A minibinder against a phage deaminase domain protein

The surface covered by the starting binder was a patch of aromatic side chains and an alanine, bordered by lysines, glutamates and an arginine. It belonged to a cytidine and deoxycytidylate deaminase domain containing protein from an uncultured Caudovirales phage. All structures and binding effects here were model predictions, and experiments might show something different.

Target sequence: MLGVFQNLNRYLASAPHLPLDDRDRAMLQKAATLAAKSDLRWKVGAIIYDSRAEYGKAVNVSKTHPFYHKWHKLTTHLHAEAGALIKALRHECFYEHSHMRIAVARLDRTGKHAISYPCDHCFAMLQASRVYEYICYDKLGMPVRIDTSRLL

Starting binder sequence: MTKEEAKERAGKKYEKDIEMLENMIEIAELRVEKVKKPKIKKRNEEDLDRRKSLKEVNEAVLELIKAENKEEYEEKLKKLEEKIKKFEEKIKKL

The binder had 94 residues and three helices. Its first helix laid M20, M24 and I27 against target W71, while E19 and E26 paired with target K73 and K70. Substituted positions below always belong to the binder.

Candidate 1 combined R to E at position 43 with I to K at position 91. In the second helix, R43 had sat near the like-charged target R130; in the third, I91 had no steady partner. With these substitutions, the complex was predicted to form far more readily. E43 made a salt bridge with target R130 and a hydrogen bond to target S98, and K91 bonded to the backbone of target R150 and L151. The pose shifted, bringing binder K13 onto target Q6 and binder K16 and M20 against target D120. Turning repulsion into attraction probably helped, although neither substitution was tested alone. This became the current lead.

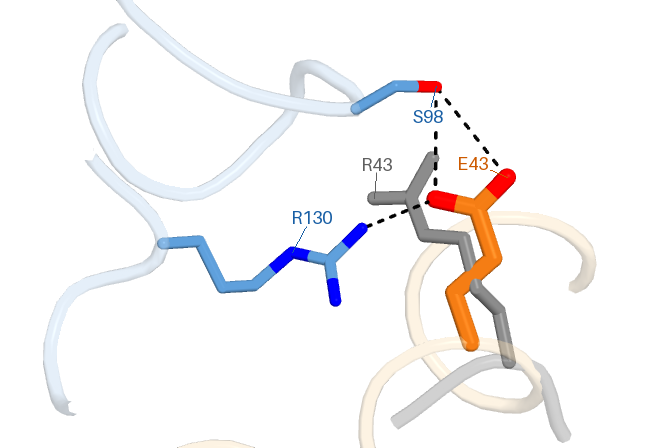
R to E at position 43 near target S98 and R130, with the old binder laid onto the new pose, the old side chain gray, the new one orange and target residues blue. These views use one predicted model apiece and draw its polar contacts as dashes; the text follows the consensus of the predictions, so the two can differ.

Candidate 2 carried M to T at position 20 and I to K at position 40. M20 had nestled among target F5, D120, H121 and A124, and I40 had rested on target E96. The predicted verdict for binding was severe impairment. In a shifted pose, T20 met target L2 instead, and K40 hydrogen-bonded to target S98. Threonine was probably too short to fill methionine's place.

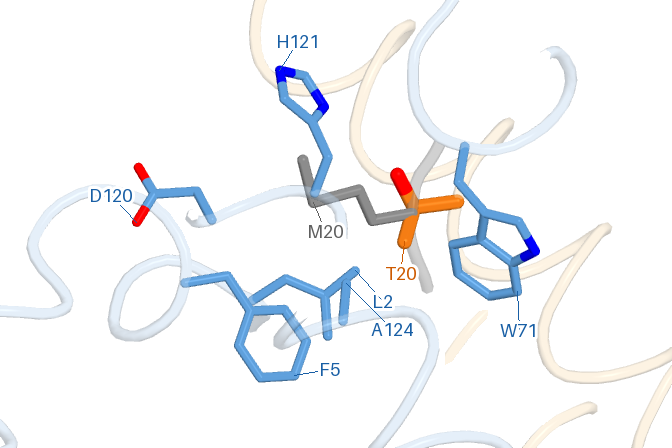
M to T at position 20, with target L2, F5, W71, D120, H121 and A124.

Candidate 3 introduced K to L at position 16 and E to Q at position 26. The old residues had formed salt bridges with target D120 and K70, respectively. The computed outcome was a strongly destabilized complex. L16 found no steady partner, and Q26 only grazed target K70. Removing two charge pairs was the likely cost.

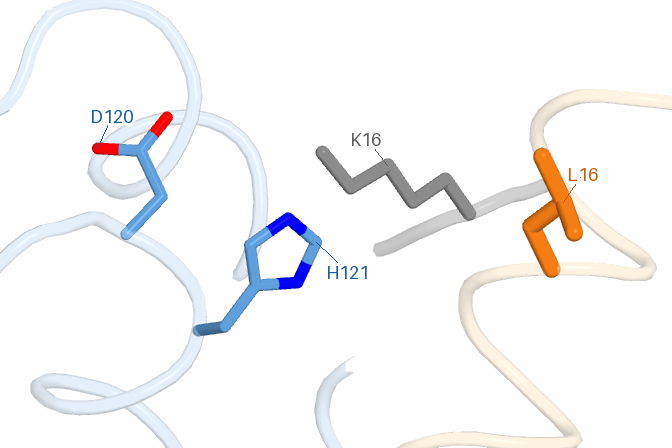
K to L at position 16, with target D120 and H121.

Candidate 4 paired K to M at position 16 with L to F at position 54. K16 had bridged to target D120, and L54 had leaned on target L152. The complex was expected to form far less readily than with the current lead. M16 made no lasting contact, and F54 lay against target M1. Like leucine, methionine offered the aspartate no charge, which may explain part of the loss.

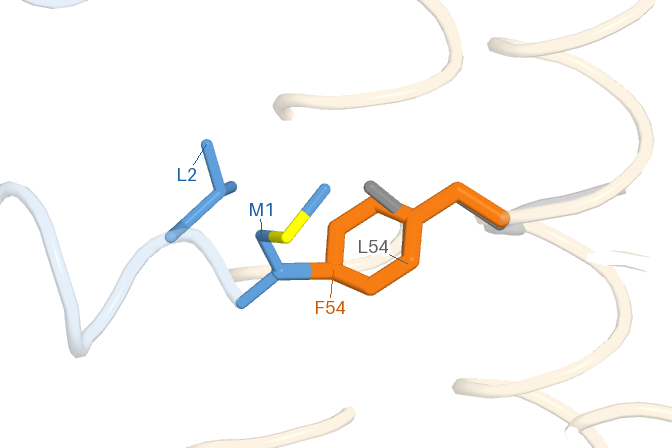
L to F at position 54 near target M1 and L2, with the old binder laid onto the new pose.

Candidate 5 made the substitutions K to Y at position 37 and F to L at position 87. The loop residue K37 had packed and formed a backbone hydrogen bond with target E96, near the like-charged target R52; F87 had touched target M1. The modelled verdict was a large impairment of binding. Y37 kept the packing without the bond, L87 lost contact, and the pose shifted. These losses apparently outweighed any relief from repulsion.

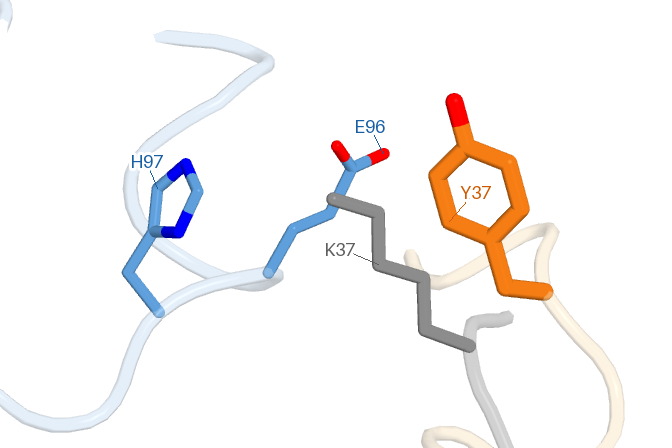
K to Y at position 37, with target E96 and H97.

Candidate 6 combined M to F at position 20 with I to T at position 40. M20 had occupied the site around target F5 and H121, and I40 had contacted target E96. The pair was predicted to destabilize the complex greatly. F20 lay on target W71 instead, and T40 only brushed target Y95 and E96. A rigid ring seemed no better suited than threonine to methionine's site, though position 40 changed both times.

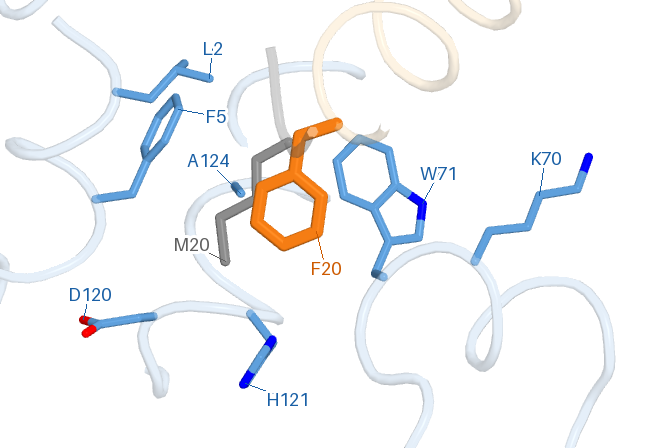
M to F at position 20, with target residues including F5, W71, D120 and H121.

Candidate 7 carried E to R at position 19 and E to Y at position 43. These glutamates had paired with target K73 and R130. In the model, the complex formed far less readily. R19 had no steady partner, and Y43 lay against target R130 without a salt bridge. Both substitutions removed an acid facing a basic residue, a plausible reason for the decline.

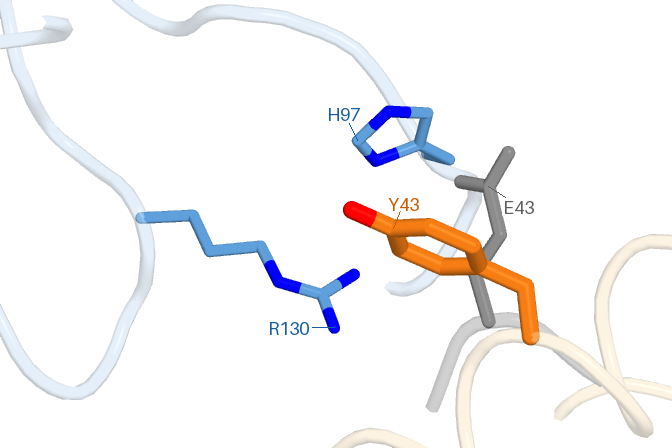
E to Y at position 43 near target H97 and R130, with the old binder laid onto the new pose.

Candidate 8 introduced K to E at position 37 and L to M at position 94. K37 had held target E96 near target R52, while L94 had skimmed target S149 and R150. The predicted verdict was severely impaired binding. E37 kept the backbone bond but lost the packing, M94 remained peripheral, and binder K16 parted from target D120. An acid beside target E96 may have been unfavorable, but the local contacts did not explain so large an effect.

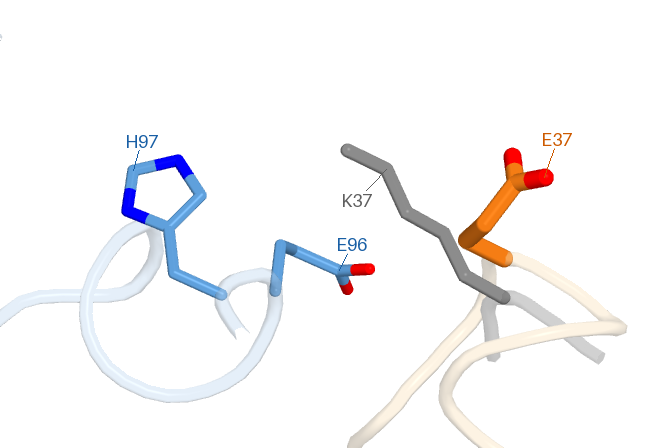
K to E at position 37, with target E96 and H97.

Candidate 9 paired K to R at position 36 with E to N at position 88. The backbone of K36 had bonded to target E96, and E88 had lightly touched target M1. The computed outcome was a much less stable complex. R36 preserved the bond, N88 had no steady contact, and binder K13 and K16 lost target Q6 and D120. Why such mild substitutions had distant effects was unclear.

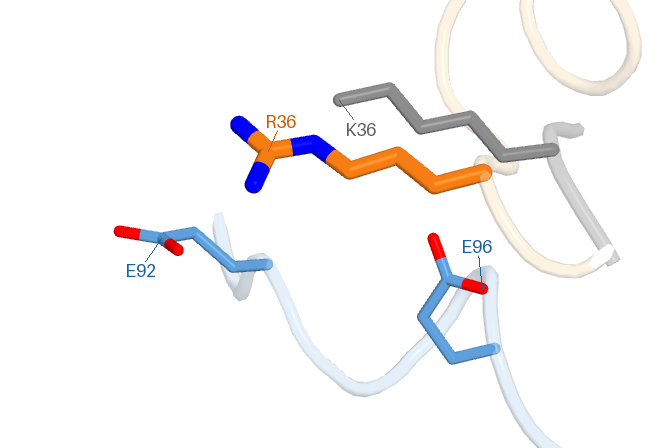
K to R at position 36, with target E92 and E96.

Candidate 10 combined K to R at position 13 with I to K at position 40. The old side chains had rested on target Q6 and E96. The complex was predicted to form much less readily. In a shifted pose, R13 lost its partner and K40 merely skimmed the target from Y95 to S98. Every replacement of I40 had accompanied a decline, suggesting that isoleucine suited this spot, though none was tested alone.

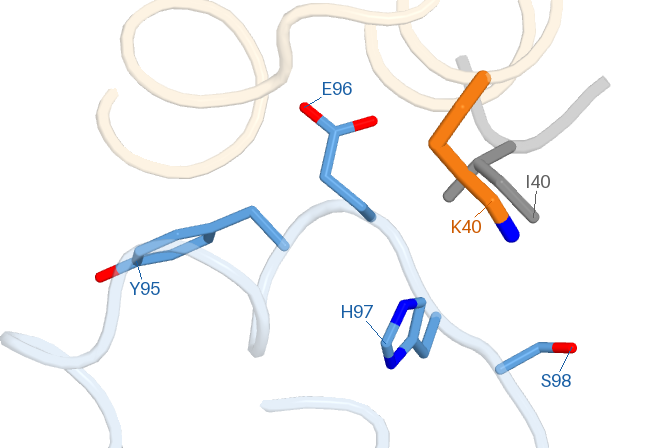
I to K at position 40, with target Y95, E96, H97 and S98.

Candidate 11 carried R to L at position 31 and L to Q at position 54. R31 had lain against target Y95 and the like-charged R130, and L54 against target L152. The modelled verdict for binding was impairment. L31 kept both partners without the repulsion, but Q54 only grazed target L2, and the pose shifted. Losing the hydrophobic contact at position 54 may have outweighed any electrostatic gain.

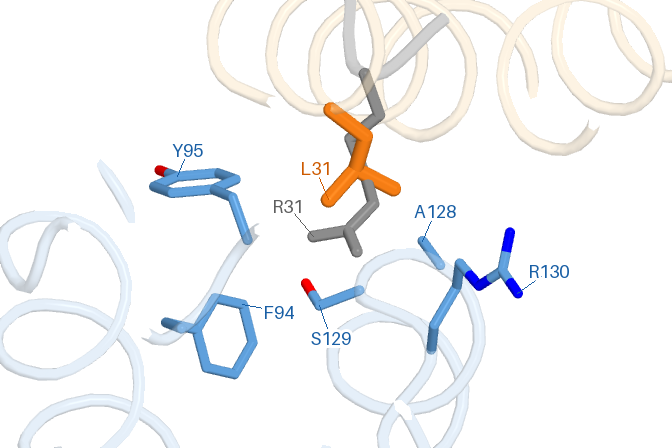
R to L at position 31, with target F94, Y95, A128, S129 and R130.

Candidate 12 introduced R to F at position 51 and V to A at position 57. R51 had packed against target A128 and bonded to the backbone of target Q127 and A128; V57 had scarcely reached target L2. The predicted outcome was a more stable complex. F51 kept the packing without the hydrogen bonds, and A57 remained marginal. Binder M24 gained target F5, and binder I27 gained target W71. An uncharged ring plausibly suited this largely nonpolar patch, although the alanine may have contributed. This became the current lead.

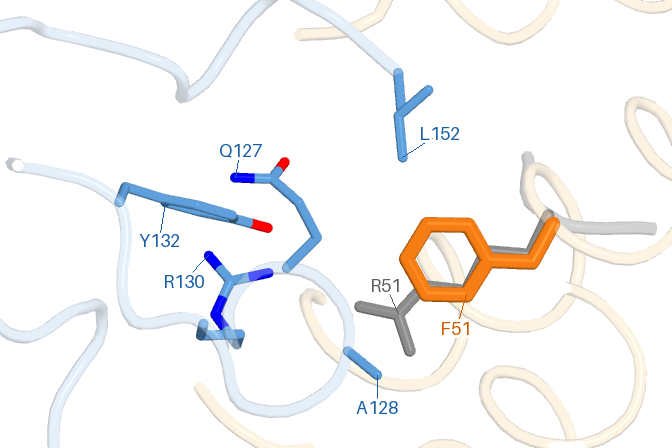
R to F at position 51, with target Q127, A128, R130, Y132 and L152.

Candidate 13 added K to R at position 16 and L to P at position 54 to that lead. K16 had paired with target D120, and L54 had touched target L152. The complex was expected to form far less readily. R16 kept the salt bridge, whereas P54 left target L152 and only brushed target M1. Proline, which lacks the backbone hydrogen bond donor that a helix needs, was the likelier cause.

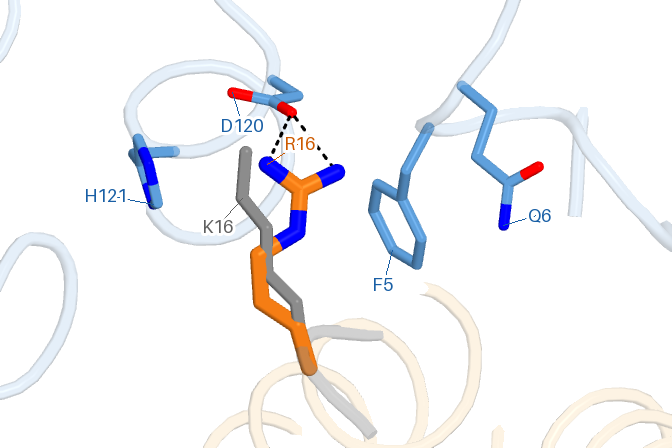
K to R at position 16, with target F5, Q6, D120 and H121.

Candidate 14 combined N to G at position 23 with F to Y at position 87. N23 had rested on target W71, and F87 on target M1. The predicted verdict for binding was essentially no change. G23 hardly reached the tryptophan, while Y87 kept its packing and hydrogen-bonded to the backbone of target L152. Small gains and losses may have cancelled, and neither substitution was kept.

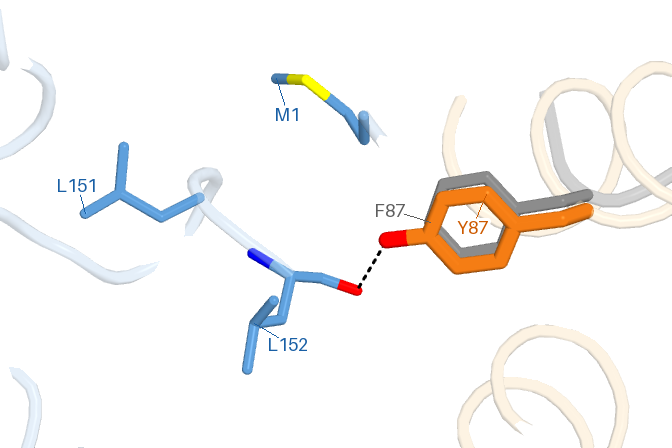
F to Y at position 87, with target M1, L151 and L152.

Candidate 15 paired E to M at position 19 with N to G at position 23. E19 had bridged to target K73, and N23 had contacted target W71. The computed outcome left the complex about as stable as before. M19 packed against target K73, and G23 again made little contact. That salt bridge therefore seemed dispensable, pointing to position 43 as the larger problem in candidate 7, though arginine at position 19 could also have hurt. The current lead stayed.

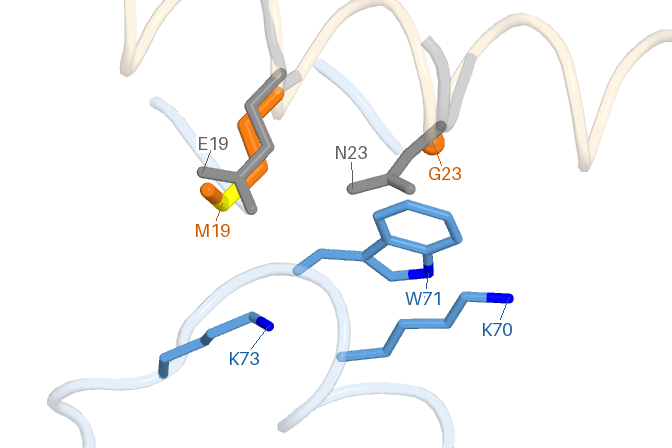
E to M at position 19 and N to G at position 23, with target K70, W71 and K73.

Candidate 16 carried N to G at position 23 and L to Q at position 94. N23 had touched target W71, and L94 had held target R150 through packing and a backbone hydrogen bond. The complex was predicted to form about as readily. G23 grazed the tryptophan, and Q94 bonded to the backbone of target S149, perhaps trading one modest contact for another. Neither substitution was carried forward.

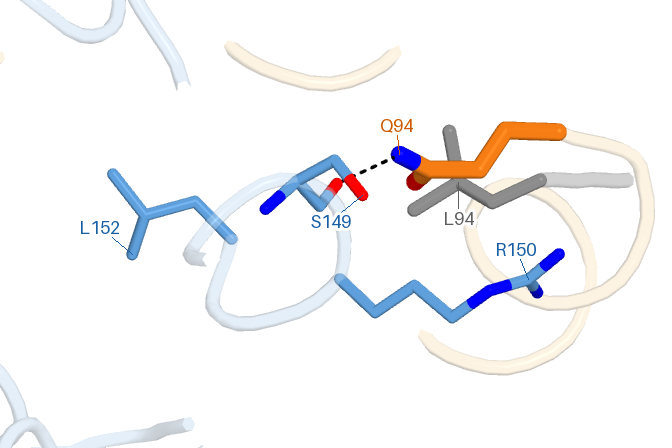
L to Q at position 94, with target S149, R150 and L152.

Candidate 17 introduced N to K at position 44 and A to N at position 57. The old residues had made only glancing contact with target R130 and L2. The modelled verdict was a large impairment of binding. K44 pressed against target R130, binder R31 lost that contact, and N57 stayed marginal. Adding positive charge beside the arginine was the probable cost.

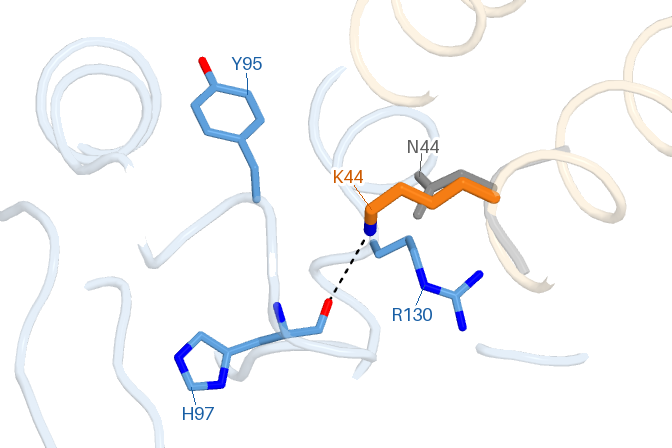
N to K at position 44, with target Y95, H97 and R130.

The best design overall was candidate 12, predicted to bind far better than the start. It carried R to E at position 43, R to F at position 51, V to A at position 57 and I to K at position 91.

Final binder sequence: MTKEEAKERAGKKYEKDIEMLENMIEIAELRVEKVKKPKIKKENEEDLDRFKSLKEANEAVLELIKAENKEEYEEKLKKLEEKIKKFEEKKKKL

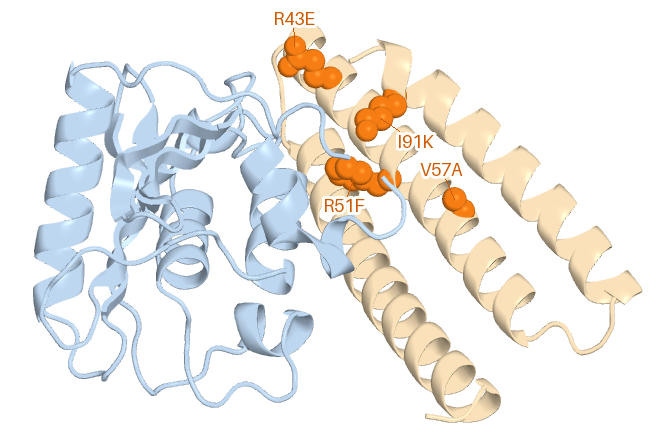
The whole final complex, with the target pale blue, the binder pale orange and side chains that differ from the start as orange spheres.

The predictions favored a nonpolar center, with binder M20, M24, I27 and F51 covering target F5, W71, A124 and A128. Around it they favored matched charges: an acid at position 43 facing target R130, a base at 16 facing target D120, and possibly an acid at 26 facing target K70. The best design also kept K37 and I40 on the target loop from E96 to S98, and held the target's chain ends with leucine at 54, an aromatic ring at 87 and lysine at 91. Positions 19, 23 and 94 tolerated some change.

Because substitutions came in pairs, these preferences remained inferences. The predictions argued against positive charge at positions 43 and 44, an uncharged residue at 16, a short or aromatic replacement for M20, and giving up leucine at 54, particularly for a helix-breaking proline.